Minibinder variants against bacterial single-stranded DNA-binding protein

The target was a bacterial single-stranded DNA-binding protein: MVRFNRVIIAGNLVRDPEVRFLPSGTSVTNFTVAVNHTFRQNDDVREEVSYFDVVVFGRQGENCAEYLSKGRAVLVEGRLRQRRWETNDGQRRSKVEIVAQNVQFLGSPRSEGREEEPVVEPIVDETEEDIPF

The starting binder and first template was: SDSDEELRRRFAEFFDELMMLYLNDDEDEIEGVITRFLGRVRLSDSRNAIFDEFVAQFEEHFENGDIDELIDLFRRWYRKMFAAR

The two are predicted to dock like this:
């Protein structure tokens, strides 16, 4: 049986990290990374944004919570984890998140981008389309 | 010895181990982690009943719960365990 699950992404935080603590004091930190990609369609340059939820366990997560904030750039290496469940009305749902093995803080303050970049820089208002998940 | 201080430390370590199993999808290791924990502690009858309830809830959440639900489970169970004397 084949077993391989690795993912590497780089992008910008949509909002400040959220940290929670186990009874031991060990942290579990969550944040969402916006990743832009560009493609051509009908001679136009198009941009799309994907949003990836990241969880970071332990000391590395504490560092993320301390040093990262909305708009900051990161590289995340880890693996994908899928959770599946049913809602109360019987609908099947699933969610994919990245369990981080390594998080690198990227020092580049500025990406060349369009004003619609989903990177919610500290000075750029979040739109309601940045929801929720 | 199973003073409350030592028991609290062992539960804290146990929860960290369970969270790592969850994050790594290591379902096969759950029974082993539980067995080792129970080999290192002595629980009163009331605490054993609480522990059994927790294990059932943890296993249910292992496949279907999210991280927030699991952390909330650990916190509620930790409080319940040490509120019962």
């Amino acid at each position: 049986m084949v077993r391989f699950n690795r993912v590497i992404i780089a992008g910008n935080l949509v909002r400040d990290p959220e940290v929670r603590f186990l009874p031991s004091g060990t942290s579990v930190t969550n944040f969402t990374v916006a990743v832009n990609h560009t493609f051509r369609q009908n001679d136009d340059v198009r941009e799309e944004v994907s949003y990836f939820d990241v969880v970071v366990f332990g000391r590395q997560g504490e560092n993320c919570a301390e040093y990262l904030s909305k708009g900051r750039a990161v590289l995340v290496e880890g693996r994908l984890r899928q959770r599946r469940w049913e809602t109360n009305d019987g609908q099947r749902r699933s969610k994919v998140e990245i369990v981080a093995q390594n998080v690198q803080f990227l020092g580049s303050p500025r990406s060349e981008g369009r004003e619609e970049e989903p990177v919610v820089e500290p000075i750029v208002d979040e739109t309601e389309e940045d929801i929720p998940f | 010895s199973d003073s409350d201080e030592e028991l609290r430390r062992r539960f804290a370590e146990f929860f960290d181990e369970l969270m790592m199993l969850y994050l790594n999808d290591d379902e096969d290791e759950i029974e082993g982690v539980i067995t080792r924990f129970l080999g290192r502690v002595r629980l009163s009858d009331s605490r054993n009943a609480i522990f059994d309830e927790f294990v059932a809830q943890f296993e249910e959440h292992f496949e279907n719960g999210d991280i927030d639900e699991l952390i909330d489970l650990f916190r509620r169970w930790y409080r319940k365990m040490f509120a019962a004397r």

All structures and binding outcomes here were computed, and none was measured.

The first variant combined M19L and D66G. Binder M19, in helix 1, had packed against target L22 and F57, while the loop residue D66 lay against target R83 in a salt bridge. The pair was predicted to impair binding severely, and no reliable pose emerged. Leucine's shorter reach or glycine's flexibility could have been responsible.

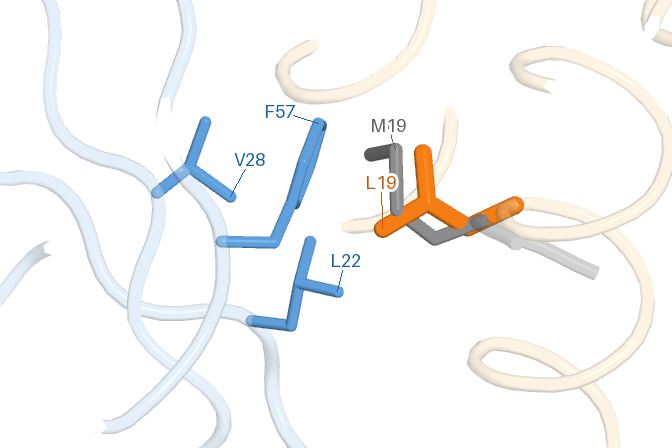
M19L near target L22, V28 and F57, with the old side chain gray, the new one orange and target residues blue. The close-ups each come from a single predicted structure, whose polar contacts are dashed; some don't hold up in repeat predictions, and the text doesn't count them.

Y22Q replaced a helix 1 tyrosine that rested against target R81 and hydrogen-bonded to it, partly through the backbone. It scored far below the template, with no dependable placement. Glutamine can still hydrogen-bond, so the loss may reflect the missing ring, a flat surface well suited to arginine.

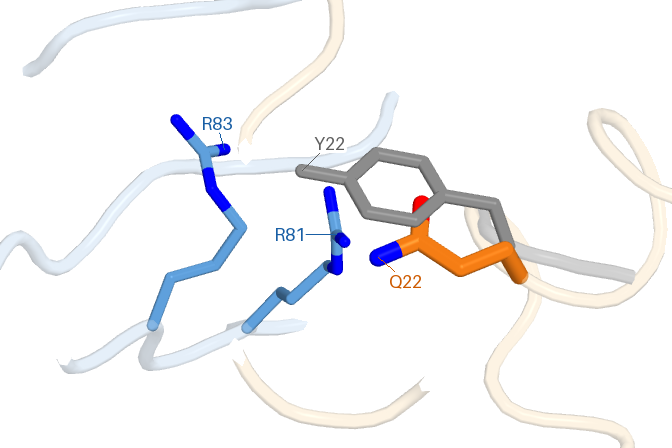
Y22Q with target R81 and R83.

F62E was paired with D66G. Binder F62, in helix 3, only grazed target R81, and D66 paired with target R83. Predicted binding weakened greatly, leaving the pose uncertain. Glycine 66 was shared with the first variant, but a charge replacing phenylalanine might also have unsettled the binder's fold.

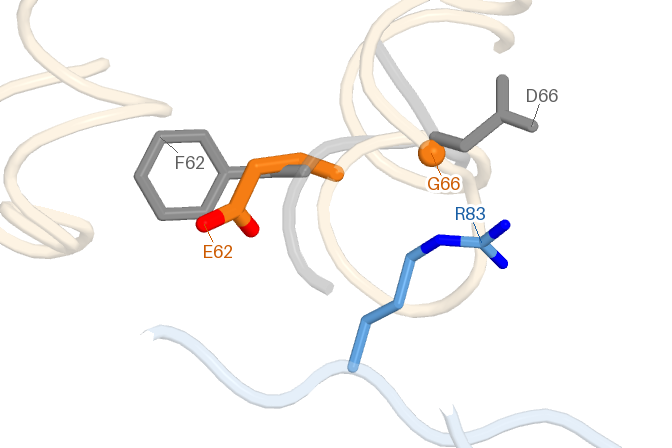
F62E and D66G with target R83.

I71W enlarged a helix 4 residue that sat against target R20, L22 and V28. It was expected to reduce affinity sharply and gave no trustworthy pose. The indole was probably too bulky for the space between these side chains.

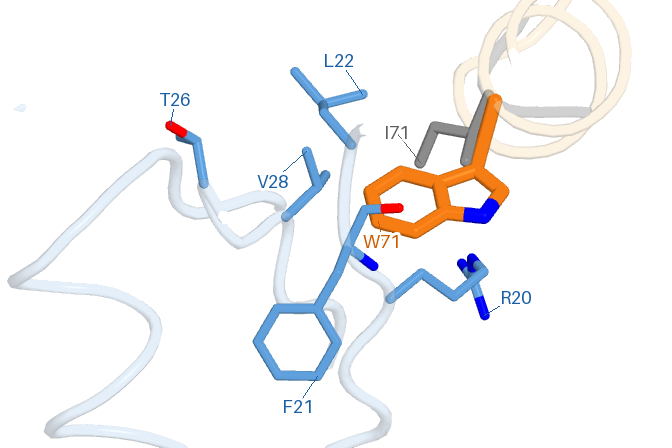
I71W, overlaid on the template's pose, with target R20, F21, L22, T26 and V28.

D66S changed only the binder aspartate that formed a salt bridge with target R83. This variant scored above the template and replaced it. Serine hardly reached R83, so the salt bridge was evidently dispensable. The contacts did not explain the gain, though a small polar residue may suit this loop.

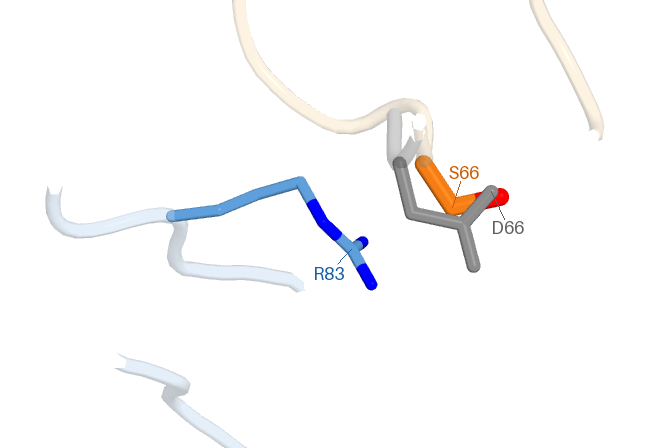
D66S beside target R83.

M20F and Y22H were made together in helix 1, where M20 leaned on target F57 and Y22 held target R81. They were predicted to weaken binding drastically, and the complex could not be modelled with confidence. Given Y22Q, losing the tyrosine was the likelier cause, although neither change was isolated.

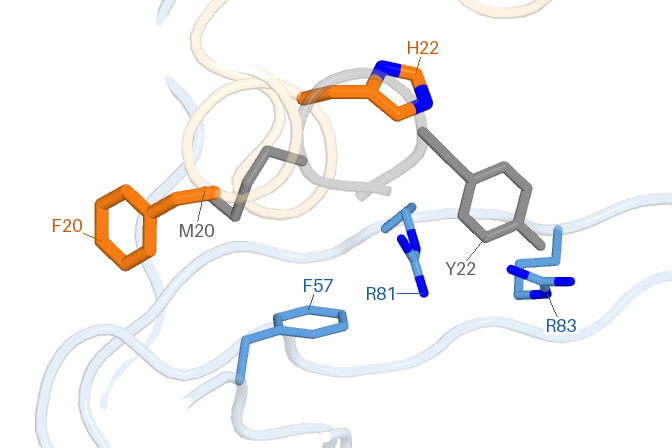
M20F and Y22H with target F57, R81 and R83.

A12G and F74M came next. Binder A12, in helix 1, touched target S24, and F74, in helix 4, packed against target L22 and P23. The combination was predicted to improve binding and became the template, with D66S retained. G12 barely met S24, while M74 kept P23 but lost L22. Smaller or more flexible residues may have let the target's P23–S24 loop settle better, but neither change could be credited alone.

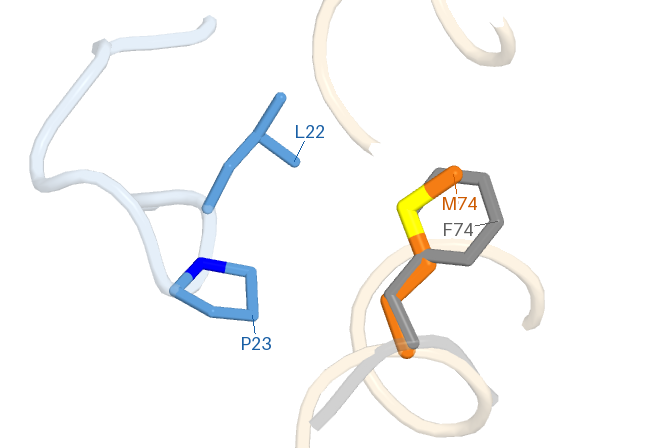
F74M with target L22 and P23.

M19W and Y22T altered the binder methionine on target L22 and F57 and the tyrosine on target R81. The variant fell far below the template in score and had no credible pose. Tryptophan may have crowded the hydrophobic patch, while threonine lacks a ring and favors helices less.

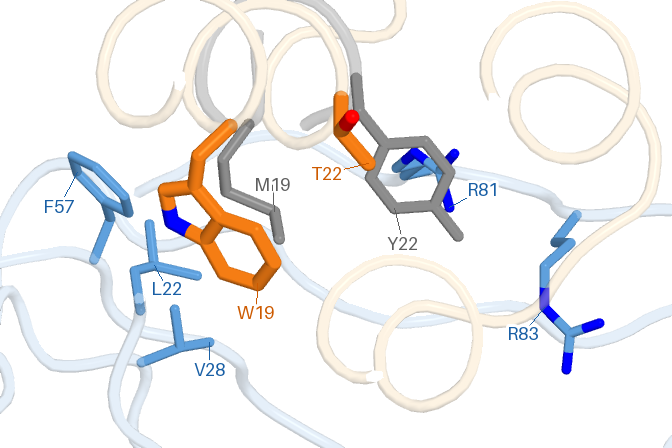
M19W and Y22T, overlaid on the template's pose, with target L22, V28, F57, R81 and R83.

M20W put a large aromatic in place of the binder methionine touching target F57. Predicted binding was essentially unchanged, and the template was kept. Tryptophan also lay against F57, suggesting that there was room for bulk here but little to gain from it.

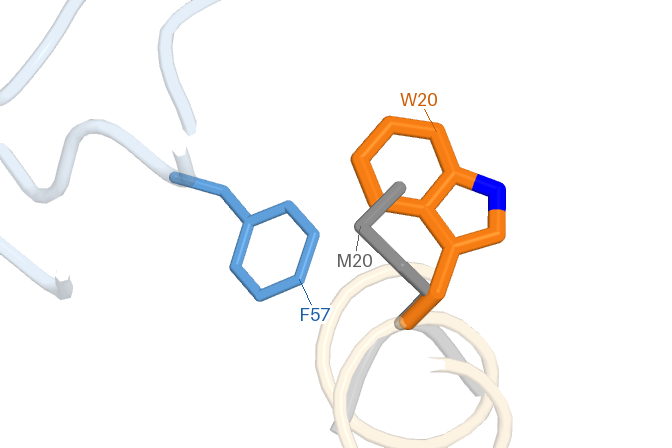
M20W beside target F57.

R75F and Y78F both lay in helix 4. R75 hydrogen-bonded to the backbone of target F21, close to the like charge of target R20, and Y78 rested on target P23. The variant scored level with the template and was not adopted. F75 packed against target F21, L22 and P23, and F78 stayed on P23. New packing and relief of repulsion may have offset the lost hydrogen bond.

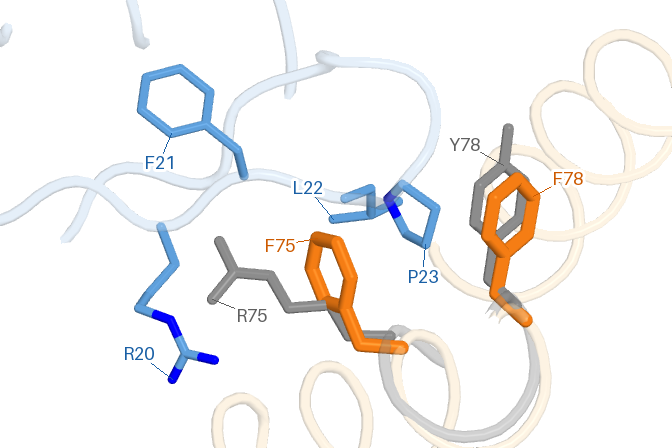
R75F and Y78F with target R20, F21, L22 and P23.

Y22W exchanged the binder tyrosine that packed and hydrogen-bonded with target R81 for a larger ring. The change was expected to reduce affinity. W22 kept the packing and backbone hydrogen bond, but not the side-chain bond. Binder F62, N64 and S66 gained contacts with target R81, R84 and R83 respectively, while I67 left target V55. With the milder loss than for Y22Q, this suggested that a ring helps and tyrosine's size and hydroxyl fit best.

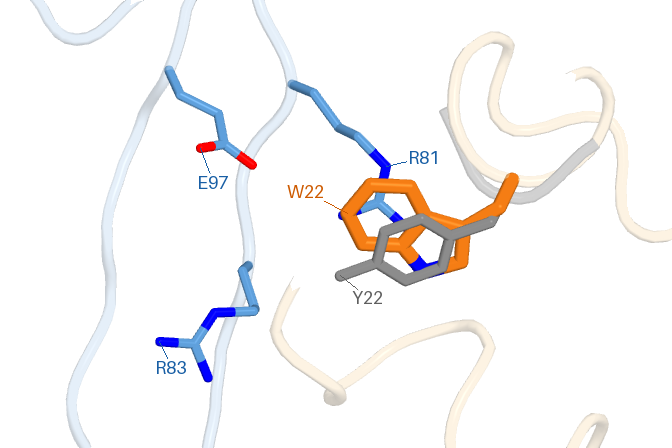
Y22W with target R81, R83 and E97.

D68Y and I71M changed helix 4, where D68 formed a salt bridge with target R20 and I71 contacted target R20, L22 and V28. Together they were predicted to impair binding greatly. Y68 packed on target R20 and N30 and hydrogen-bonded to N30, while M71 kept isoleucine's partners and added target F21. Binder I67 reached target V28, but M74 lost target P23. The new contacts apparently could not replace the charge pair, isoleucine's branched shape, or both.

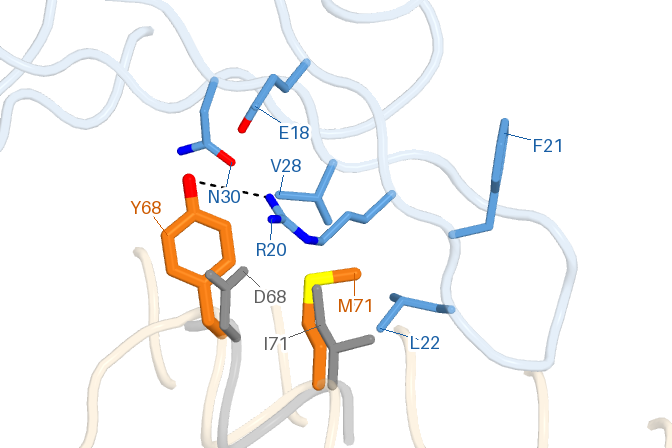
D68Y and I71M with target E18, R20, F21, L22, V28 and N30.

D16M and M20Q were combined in helix 1. D16 hydrogen-bonded to target S24 and T26 and packed against T26, and M20 touched target F57. The variant scored far below the template. M16 lay against T26 and F57 without hydrogen bonds, and Q20 remained on F57. Loss of the aspartate's bonds to the two hydroxyl-bearing residues was a plausible cause, though a cost from glutamine could not be excluded.

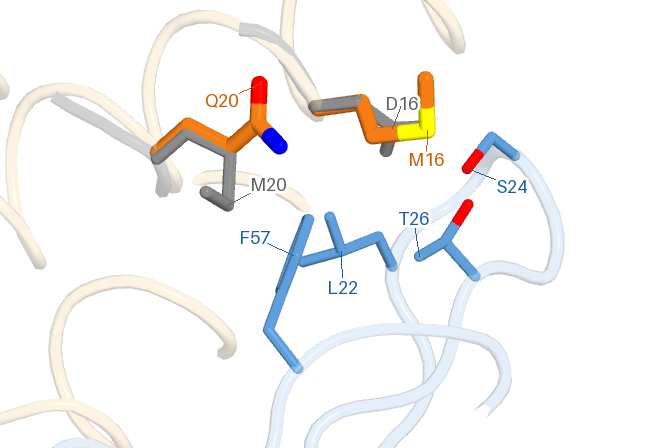
D16M and M20Q with target L22, S24, T26 and F57.

M20A trimmed the binder side chain that rested on target F57. Expected affinity stayed about the same, and the template stood. Alanine scarcely touched F57. Since tryptophan had also been neutral, this contact seemed to contribute little, which pointed further toward Y22H and D16M in the earlier pairs.

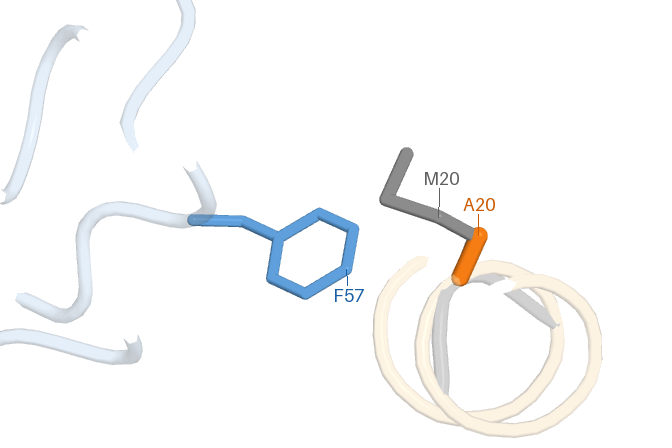
M20A beside target F57.

G12Y and M20K replaced the binder glycine that brushed target S24 and the methionine on target F57. The pair was predicted to weaken binding. Y12 packed against target P23 and S24, and K20 against F57. Binder I67, D68 and M74 also gained packing on target V28, R20 and L22 respectively. The added contacts did not explain the decline; tyrosine may have crowded the loop, or lysine may have been unwelcome on this arginine-rich target.

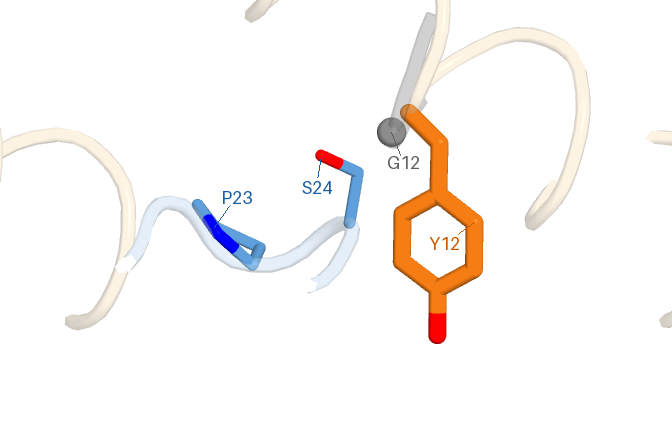
G12Y with target P23 and S24.

R75L removed the binder arginine that hydrogen-bonded to the backbone of target F21 and sat near target R20. A large drop in affinity was predicted, and no convincing pose was found. Leucine cannot make that side-chain bond and perhaps lacked the broad packing surface that phenylalanine offered, though R75F had been tested only with Y78F.

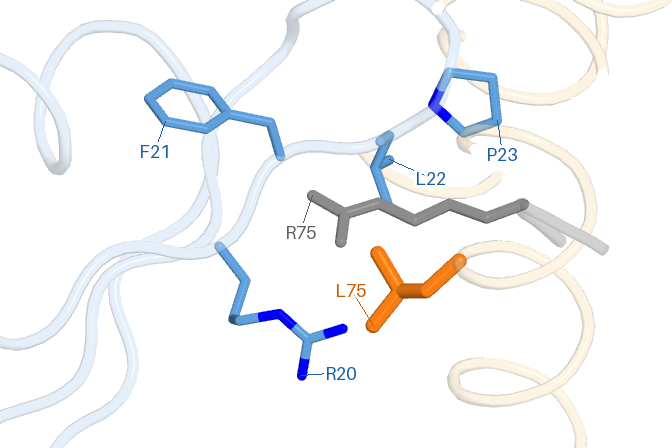
R75L, overlaid on the template's pose, with target R20, F21, L22 and P23.

The best design carried A12G, D66S and F74M. It scored far above the starting binder and had a confidently predicted interface. Its sequence was: SDSDEELRRRFGEFFDELMMLYLNDDEDEIEGVITRFLGRVRLSDSRNAIFDEFVAQFEEHFENGSIDELIDLMRRWYRKMFAAR

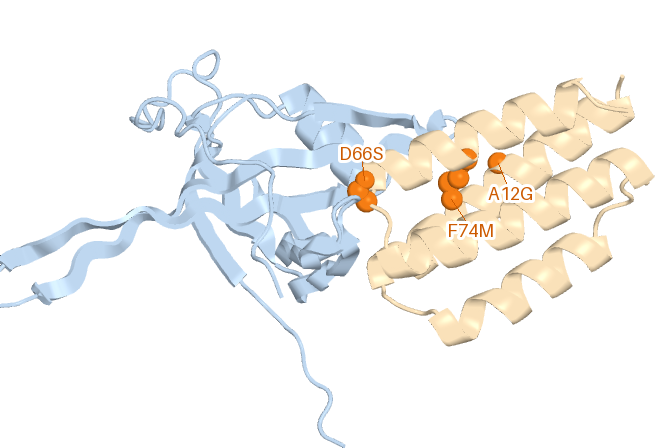
The final complex, with the target pale blue, the binder pale orange and side chains differing from the start as orange spheres.

The predictions favored a hydrophobic center flanked by specific polar partners. Binder M19, L23, I67 and I71 covered the patch formed by target L22, V28, V55, F57 and V99, while F15, M74 and Y78 surrounded target P23. Around them, the models favored tyrosine at binder position 22 for target R81, aspartate at 16 for target S24 and T26, and arginine at 75 for the target F21 backbone, with phenylalanine a possible alternative. Binder D25 paired with target R79 and R81, and D68 and D72 with target R20, though none of these aspartates was changed alone.

Not every contact mattered: serine was preferred to a salt-bridging aspartate at binder position 66, and position 20 accepted both alanine and tryptophan. Glycine at 12 and methionine at 74 were favored as a pair. The predictions argued against replacing binder Y22, placing tryptophan at 71 or leucine at 75 and, less certainly, against glycine at 66, changes to M19, bulk at 12, or trading D16 and D68 for extra packing.